The target is beta-hydroxyacyl-(acyl-carrier-protein) dehydratase FabA/FabZ from Desulfocurvibacter africanus.

Target sequence: MTLLPASKPLALPMDCQALVPHRGPMLLIDRLLSCQDKGGCVEARVVESNPFVDANGELEPLVTVELMAQAFAALKGYADLASGAEPSKGLLVSVRKVAASGRARVGDVLTINLAVKGEFDGFTVVEGEVRKNDKLLAAGSLKLWIPGRESVEEKP

Starting minibinder sequence: NPSKYGYHLDAEDLKKLKEIAAKEDGEDGAIAISGPMTIEEAIKLLEENLAKLDENSSKYKTLNHAKKVLERVLQ

Predicted starting complex, target first:
């Protein structure tokens, strides 16, 4: 799957609330900063109300995987919205090569950079990185499944 | 209002995923969470599609693993 620029481009940056269904404390990402054919960048601030911040103000490391997943949802949501397509449903079905080299804290502003590597065996493969400024905090390879909707347009 | 909440994975569910991931060995820590559906809805979608796949296929194995992870979260 290739993320496409809109035939009617929407202005960026754009609030992720407009792009993903996540709400309340489980909406962990803030703004879509860029969206290109094969990737994009999402911004997220670590806030005190984030349910995965511990008593020391540090973000649970596993949550960086959820940040990358939500960031992909924002890229896909943007592409769907810009092209007039119905919202897609997808699942993160595999994460590989997960590496963590630091922890985020309350007050940090993170960037989540995604590169769509292609479609393999019916899955979309996306490489992701979470950074605080120039410091890499986490990276991984995500395998996403967006089930086909071929039967949606068929008549009874 | 169900239309107000498009994603149902809460902090408790993610904590359970952390516990499951900590118990798995190897490079593939499968986590099957994304999108605007509940864990129960995701399991149902996976089951419907798994029924159409060859059990020996790579795709079946990946989706079935994701389903089993989600089932453990619900326990």
């Amino acid at each position: 799957m290739t993320l496409l620029p809109a035939s009617k481009p929407l202005a960026l940056p754009m609030d992720c609330q407009a792009l993903v269904p996540h709400r309340g404390p489980m909406l962990l990402i803030d703004r879509l900063l860029s969206c290109q054919d094969k990737g994009g960048c999402v911004e997220a601030r670590v806030v005190e109300s984030n349910p995965f911040v511990d008593a020391n103000g540090e973000l649970e490391p596993l949550v960086t995987v959820e940040l990358m997943a939500q960031a992909f949802a924002a890229l896909k949501g943007y592409a769907d919205l810009a092209s007039g397509a119905e919202p897609s449903k997808g699942l993160l079905v595999s994460v590989r090569k997960v590496a963590a080299s630091g922890r985020a804290r309350v007050g940090d502003v993170l960037t989540i950079n995604l590169a769509v590597k292609g479609e393999f065996d019916g899955f979309t493969v996306v490489e992701g990185e979470v950074r605080k400024n120039d410091k890499l905090l986490a990276a991984g390879s995500l395998k996403l499944w967006i089930p086909g909707r071929e039967s949606v347009e068929e008549k009874p | 209002n169900p239309s107000k909440y498009g994603y149902h994975l809460d902090a408790e569910d993610l904590k359970k995923l952390k516990e499951i991931a900590a118990k798995e060995d190897g490079e593939d820590g499968a986590i099957a969470i994304s999108g605007p559906m509940t864990i129960e809805e995701a399991i149902k979608l996976l089951e419907e599609n798994l029924a159409k796949l060859d059990e020996n296929s790579s795709k079946y194995k990946t989706l079935n693993h994701a389903k089993k992870v989600l089932e453990r979260v619900l326990q």

All structures and binding effects described here are computed predictions, not measurements.

True or false: relative to the template (the best design so far), the binder edits K18Q/S58Y would favor binding?

Prediction: False; binding is about the same. In helix 1, Q18 still touches target L62 but loses lysine's salt bridge to target E60. In helix 3, Y58 trades a hydrogen bond with target D121 for one with K143 and packing against F120 and F123. Gains and losses may cancel. The template stays.

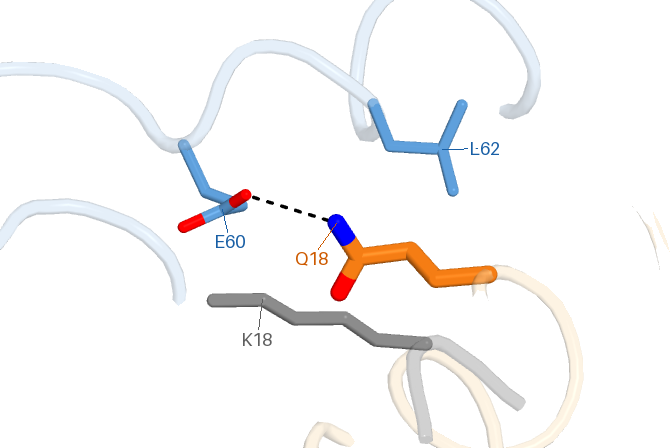
K18Q near target E60 and L62, with the old side chain gray, the new one orange and target residues blue. These views use one predicted model apiece and draw its polar contacts as dashes; the description keeps to bonds found in a majority of the models.

Does the K18L/P36G variant bind less well than the template?

Prediction: No, it binds far better. L18 also gives up the salt bridge, but nestles against target L62, V63 and V65, a nonpolar patch that plausibly suits leucine. Loop residue G36 largely withdraws from target P21 and K89. Neither edit can be credited alone, and both enter the template.

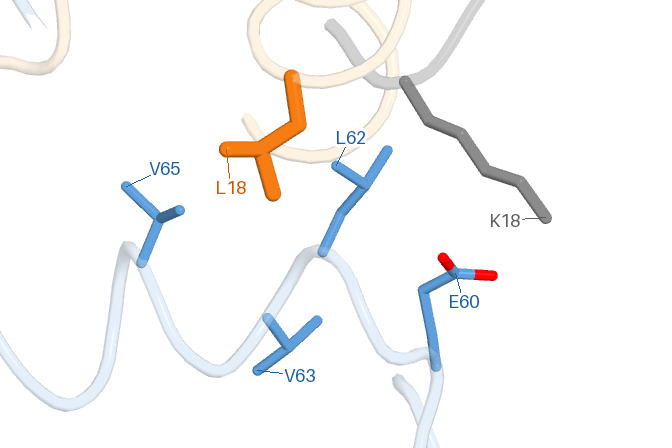
K18L with target E60, L62, V63 and V65.

Does binding rise after D10S/H65K?

Prediction: Yes, it rises. Loop position 10 only grazes target M26 before and after, and position 65 in helix 3 never holds a lasting contact, so the contacts do not explain the gain. Both edits are carried forward.

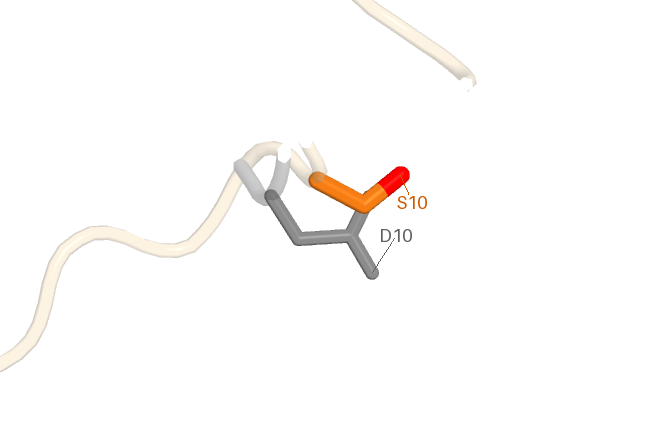
D10S, with no target residue near enough to draw.

If A11F went into the binder, would the complex be more or less stable?

Prediction: Less stable. In helix 1, A11 already fits against target P51 and F52. Phenylalanine keeps those contacts and reaches target M26, but its ring may crowd a site suited to a methyl group. The template keeps alanine.

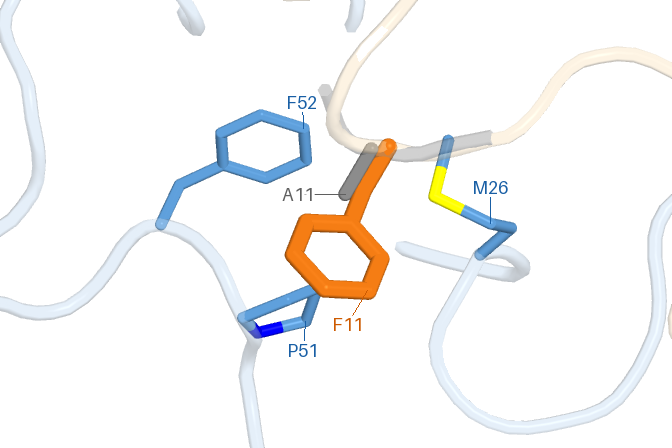
A11F with target M26, P51 and F52.

Does L18F/L46A hurt binding?

Prediction: Yes, badly. F18 loses target V63, while A46 in helix 2 leaves target L91 and hardly reaches W145. Either a poorly fitting ring or the lost nonpolar bulk could be responsible. Both leucines stay.

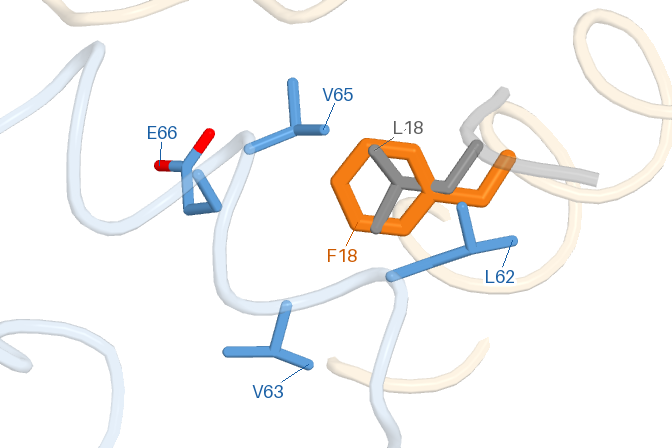
L18F with target L62, V63, V65 and E66.

What does L14V/K15A do to binding?

Prediction: Nothing notable; it holds steady. In helix 1, V14 meets target M26, F52 and E66 just as leucine does, suggesting that a smaller nonpolar group suffices. Position 15 merely shifts from brushing target E60 to brushing F52. The template is unchanged.

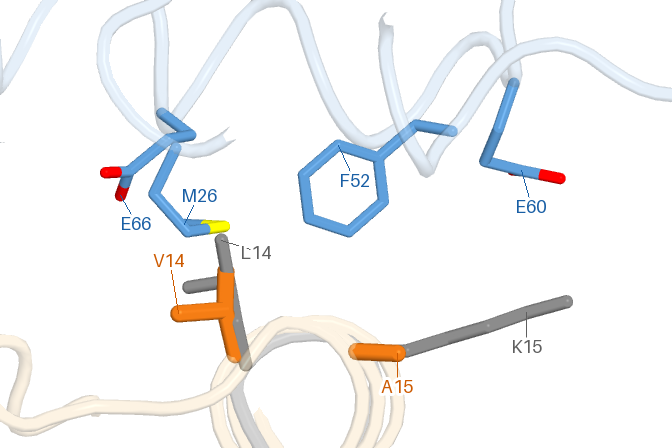
L14V and K15A with target M26, F52, E60 and E66.

True or false: L63D would favor binding?

Prediction: False; it strongly disfavors binding. L63 in helix 3 lies against the target's aromatic F123 and W145, whereas aspartate only skims V93 and F123. A short, charged group is probably a poor substitute on this greasy surface. Binder K59 also loses its salt bridge to target E150. Leucine remains.

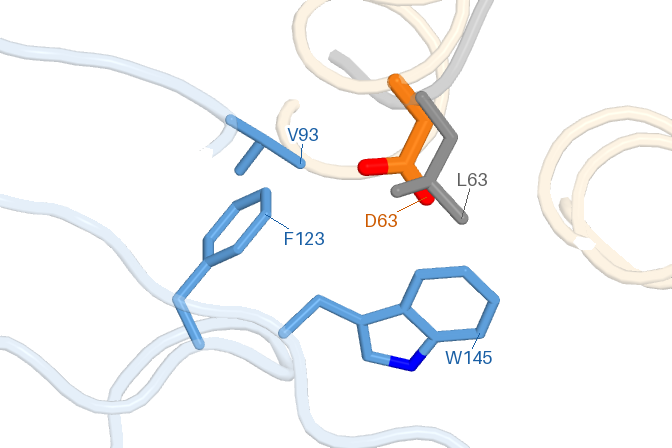
L63D with target V93, F123 and W145.

Does the A21L/G29H variant bind less well than the template?

Prediction: No, about as well. L21 in helix 1 gains packing against target L62 and V95. Loop residue H29 keeps its backbone hydrogen bond to V95 and also leans on it. Binder L18 loses target V65, perhaps offsetting these additions. Neither edit is kept.

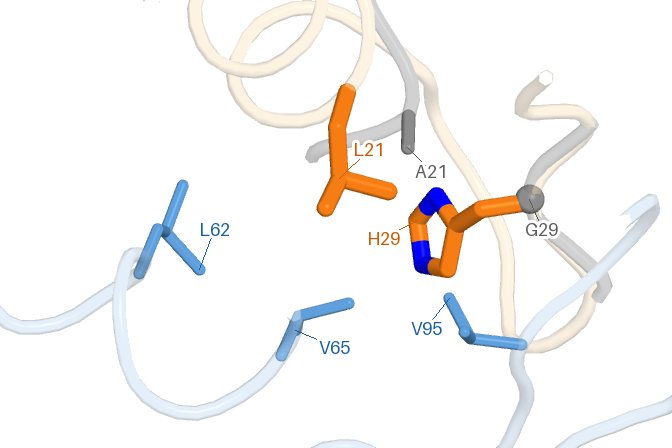
G29H and A21L with target L62, V65 and V95.

Does binding rise after I31M/N49A?

Prediction: No, it falls. Loop residue I31 sits along a target strand, against L92, V93 and S94. Methionine preserves the backbone bond to V93 but packs against L92 and V95 instead, possibly a poorer fit. Position 49 in helix 2 touches target W145 either way. The template stands.

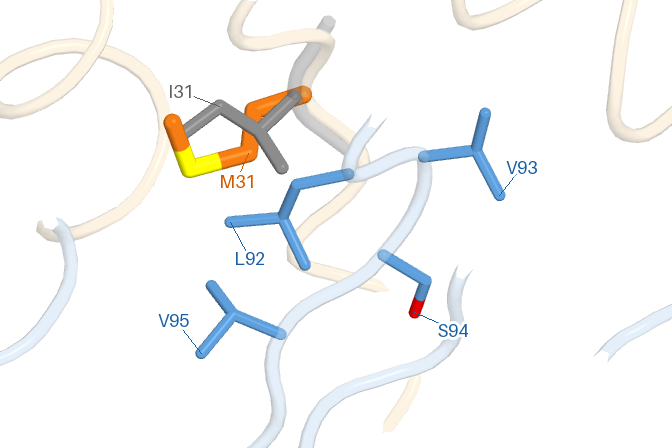
I31M with target L92, V93, S94 and V95.

With A42V in the binder, would the complex be more or less stable?

Prediction: More stable. Alanine in helix 2 scarcely reaches target L91, while valine rests against it, its extra methyl groups probably filling a nonpolar gap. Elsewhere, binder Y5 gains a backbone bond to target R23, and binder K15 a salt bridge to target E60. V42 joins the template.

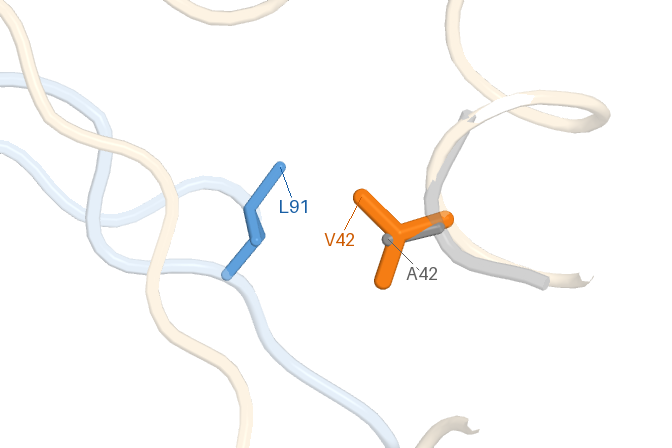
A42V with target L91.

Does G29F/K44E hurt binding?

Prediction: Yes, severely. F29 retains the backbone bond to target V95, and position 44 in helix 2 has no stable contact with either charge. Binder K15 and E19 lose target E60 and L62, respectively, hinting that helix 1 shifts. The edits are dropped.

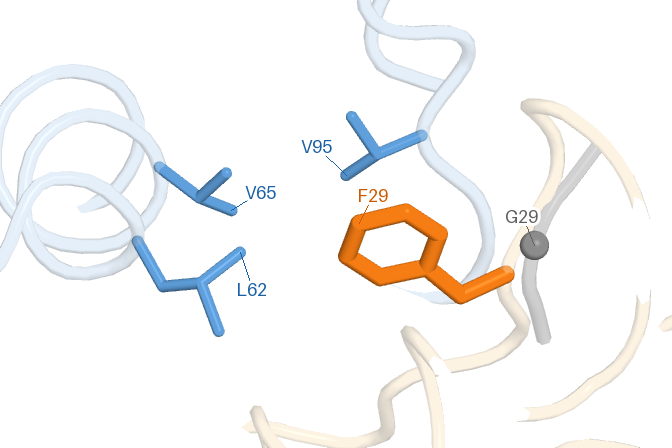
G29F with target L62, V65 and V95.

What does I31M/K59T do to binding?

Prediction: It weakens binding greatly. M31 again trades packing against target V93 and S94 for V95. In helix 3, T59 still touches target F123 but, being uncharged, cannot replace lysine's salt bridge to E150. Both changes may contribute, and neither is adopted.

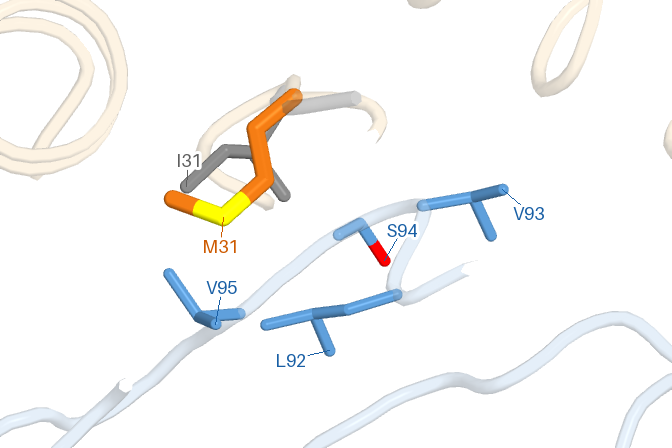
I31M with target L92, V93, S94 and V95.

True or false: K4S/G29F would favor binding?

Prediction: False; it heavily disfavors binding. Loop position 4 loses a faint contact with target R23. F29 adds packing against target V95 and K97, yet binder Y5 and Y7 lose their hydrogen bonds to target R23 and E66. Two setbacks cast suspicion on F29, though histidine's earlier tolerance argues against size alone. The template stays.

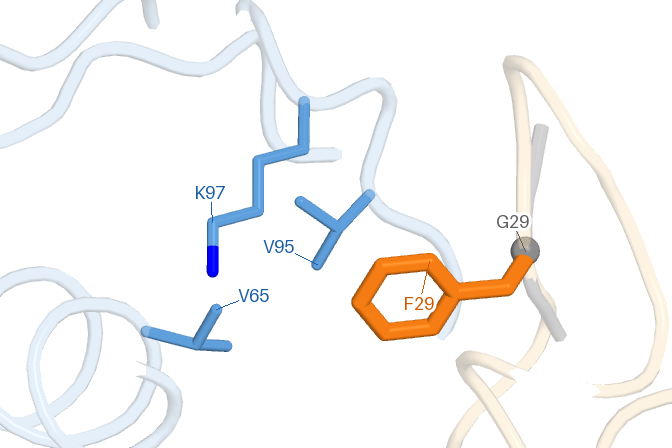
G29F with target V65, V95 and K97.

Does the N49L/L63M variant bind less well than the template?

Prediction: Yes, far less well. L49 still meets target W145, and M63 still meets F123 and W145, so the local contacts offer no explanation. Farther away, binder Y5 and Y7 again lose their hydrogen bonds to the target. Both edits are discarded.

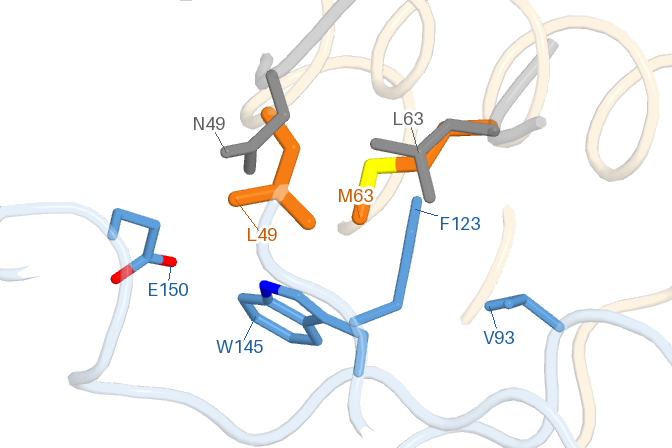
L63M and N49L with target V93, F123, W145 and E150.

Does binding rise after S34A?

Prediction: No, it falls sharply. Loop residue S34 hydrogen-bonds to the backbone of target G90 and lies against L91. Alanine, lacking the hydroxyl, does neither, which suggests that this bond anchors the loop. Serine is retained.

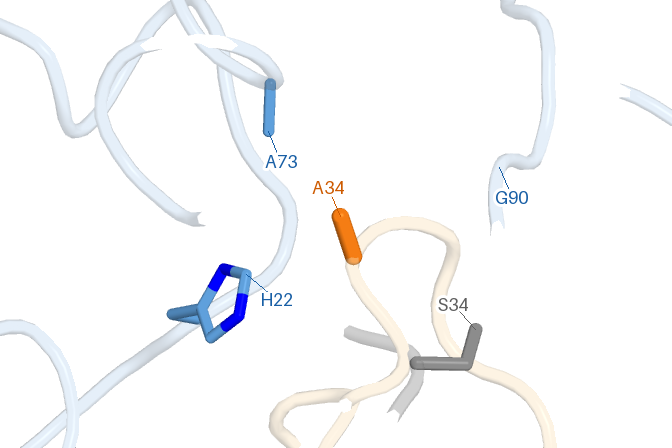
S34A, with the old binder laid onto the new pose, near target H22, A73 and G90.

If D28E/I31F went into the binder, would the complex be more or less stable?

Prediction: Much less stable. Loop residue D28 forms salt bridges with target R96 and K143. The longer glutamate keeps K143 and hydrogen-bonds to S94, but loses R96. F31, like methionine, moves its packing from target V93 and S94 to V95. Either change could be costly, and the template is unchanged.

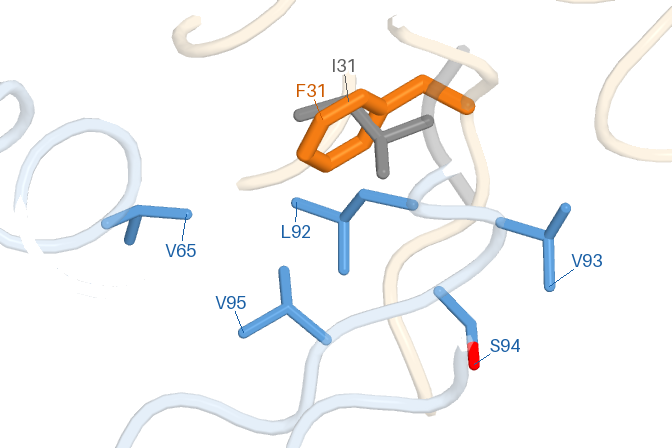
I31F with target V65, L92, V93, S94 and V95.

Does I31S/A66D hurt binding?

Prediction: Yes, a great deal. S31 keeps the backbone bond to target V93 but none of isoleucine's packing. D66 in helix 3 puts a charge against that same valine, where alanine sat. Both probably make poor cover for a nonpolar strand, and neither is kept.

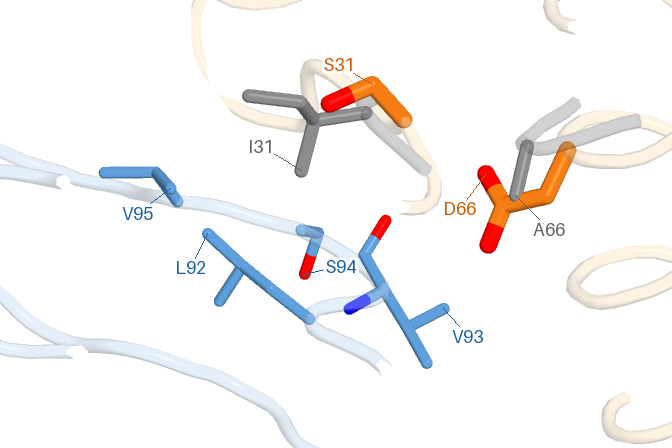
I31S and A66D with target L92, V93, S94 and V95.

What does D28Q/I33R do to binding?

Prediction: It weakens binding greatly. Neutral Q28 touches target R96 but forfeits aspartate's salt bridges. Loop residue R33 keeps its backbone bond to target L92, exchanging isoleucine's packing there for a hydrogen bond to H22 and a salt bridge to E66. These new polar contacts apparently fail to compensate. The template stands.

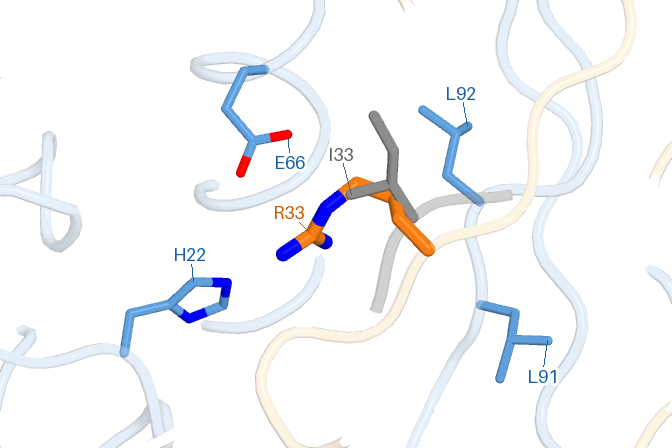
I33R with target H22, E66, L91 and L92.

The best design overall carries D10S/K18L/P36G/A42V/H65K and is predicted to bind far better than the start, with a confidently modelled interface.

Final sequence: NPSKYGYHLSAEDLKKLLEIAAKEDGEDGAIAISGGMTIEEVIKLLEENLAKLDENSSKYKTLNKAKKVLERVLQ

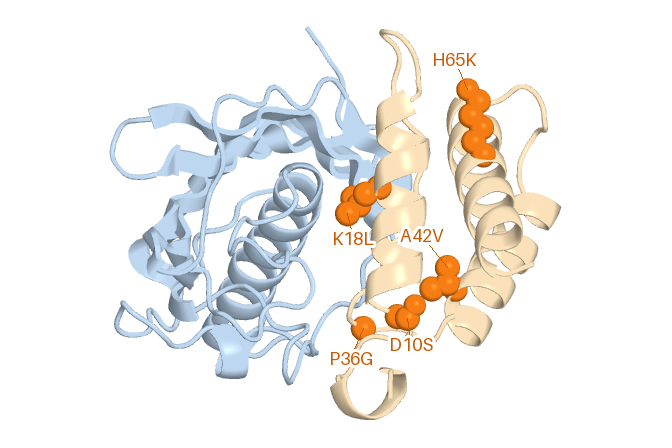
The final complex, with the target pale blue, the binder pale orange and side chains that differ from the start as orange spheres.

What does this target want from a binder? The predictions favor a loop that pairs its backbone with the target's L92–V95 strand through binder positions 29, 31 and 33, with isoleucine at 31 and 33 and a serine hydroxyl at 34. Around it, they favor nonpolar side chains of fitting size: leucine at 18 against target L62, V63 and V65, valine at 42 against L91, leucines at 46 and 63 against W145 and its neighbors, and alanine at 11 and 66. Position 14 appears to accept leucine or valine. The favored design also pairs binder D28 with target R96 and K143, and binder K59 with target E150.

The predictions disfavor phenylalanine at 11, aspartate at 63 and alanine at 34. On weaker evidence, from paired edits, they also argue against phenylalanine at 18 or 29, a charge at 33 or 66, removing the charge at 59, and replacing D28, I31 or N49.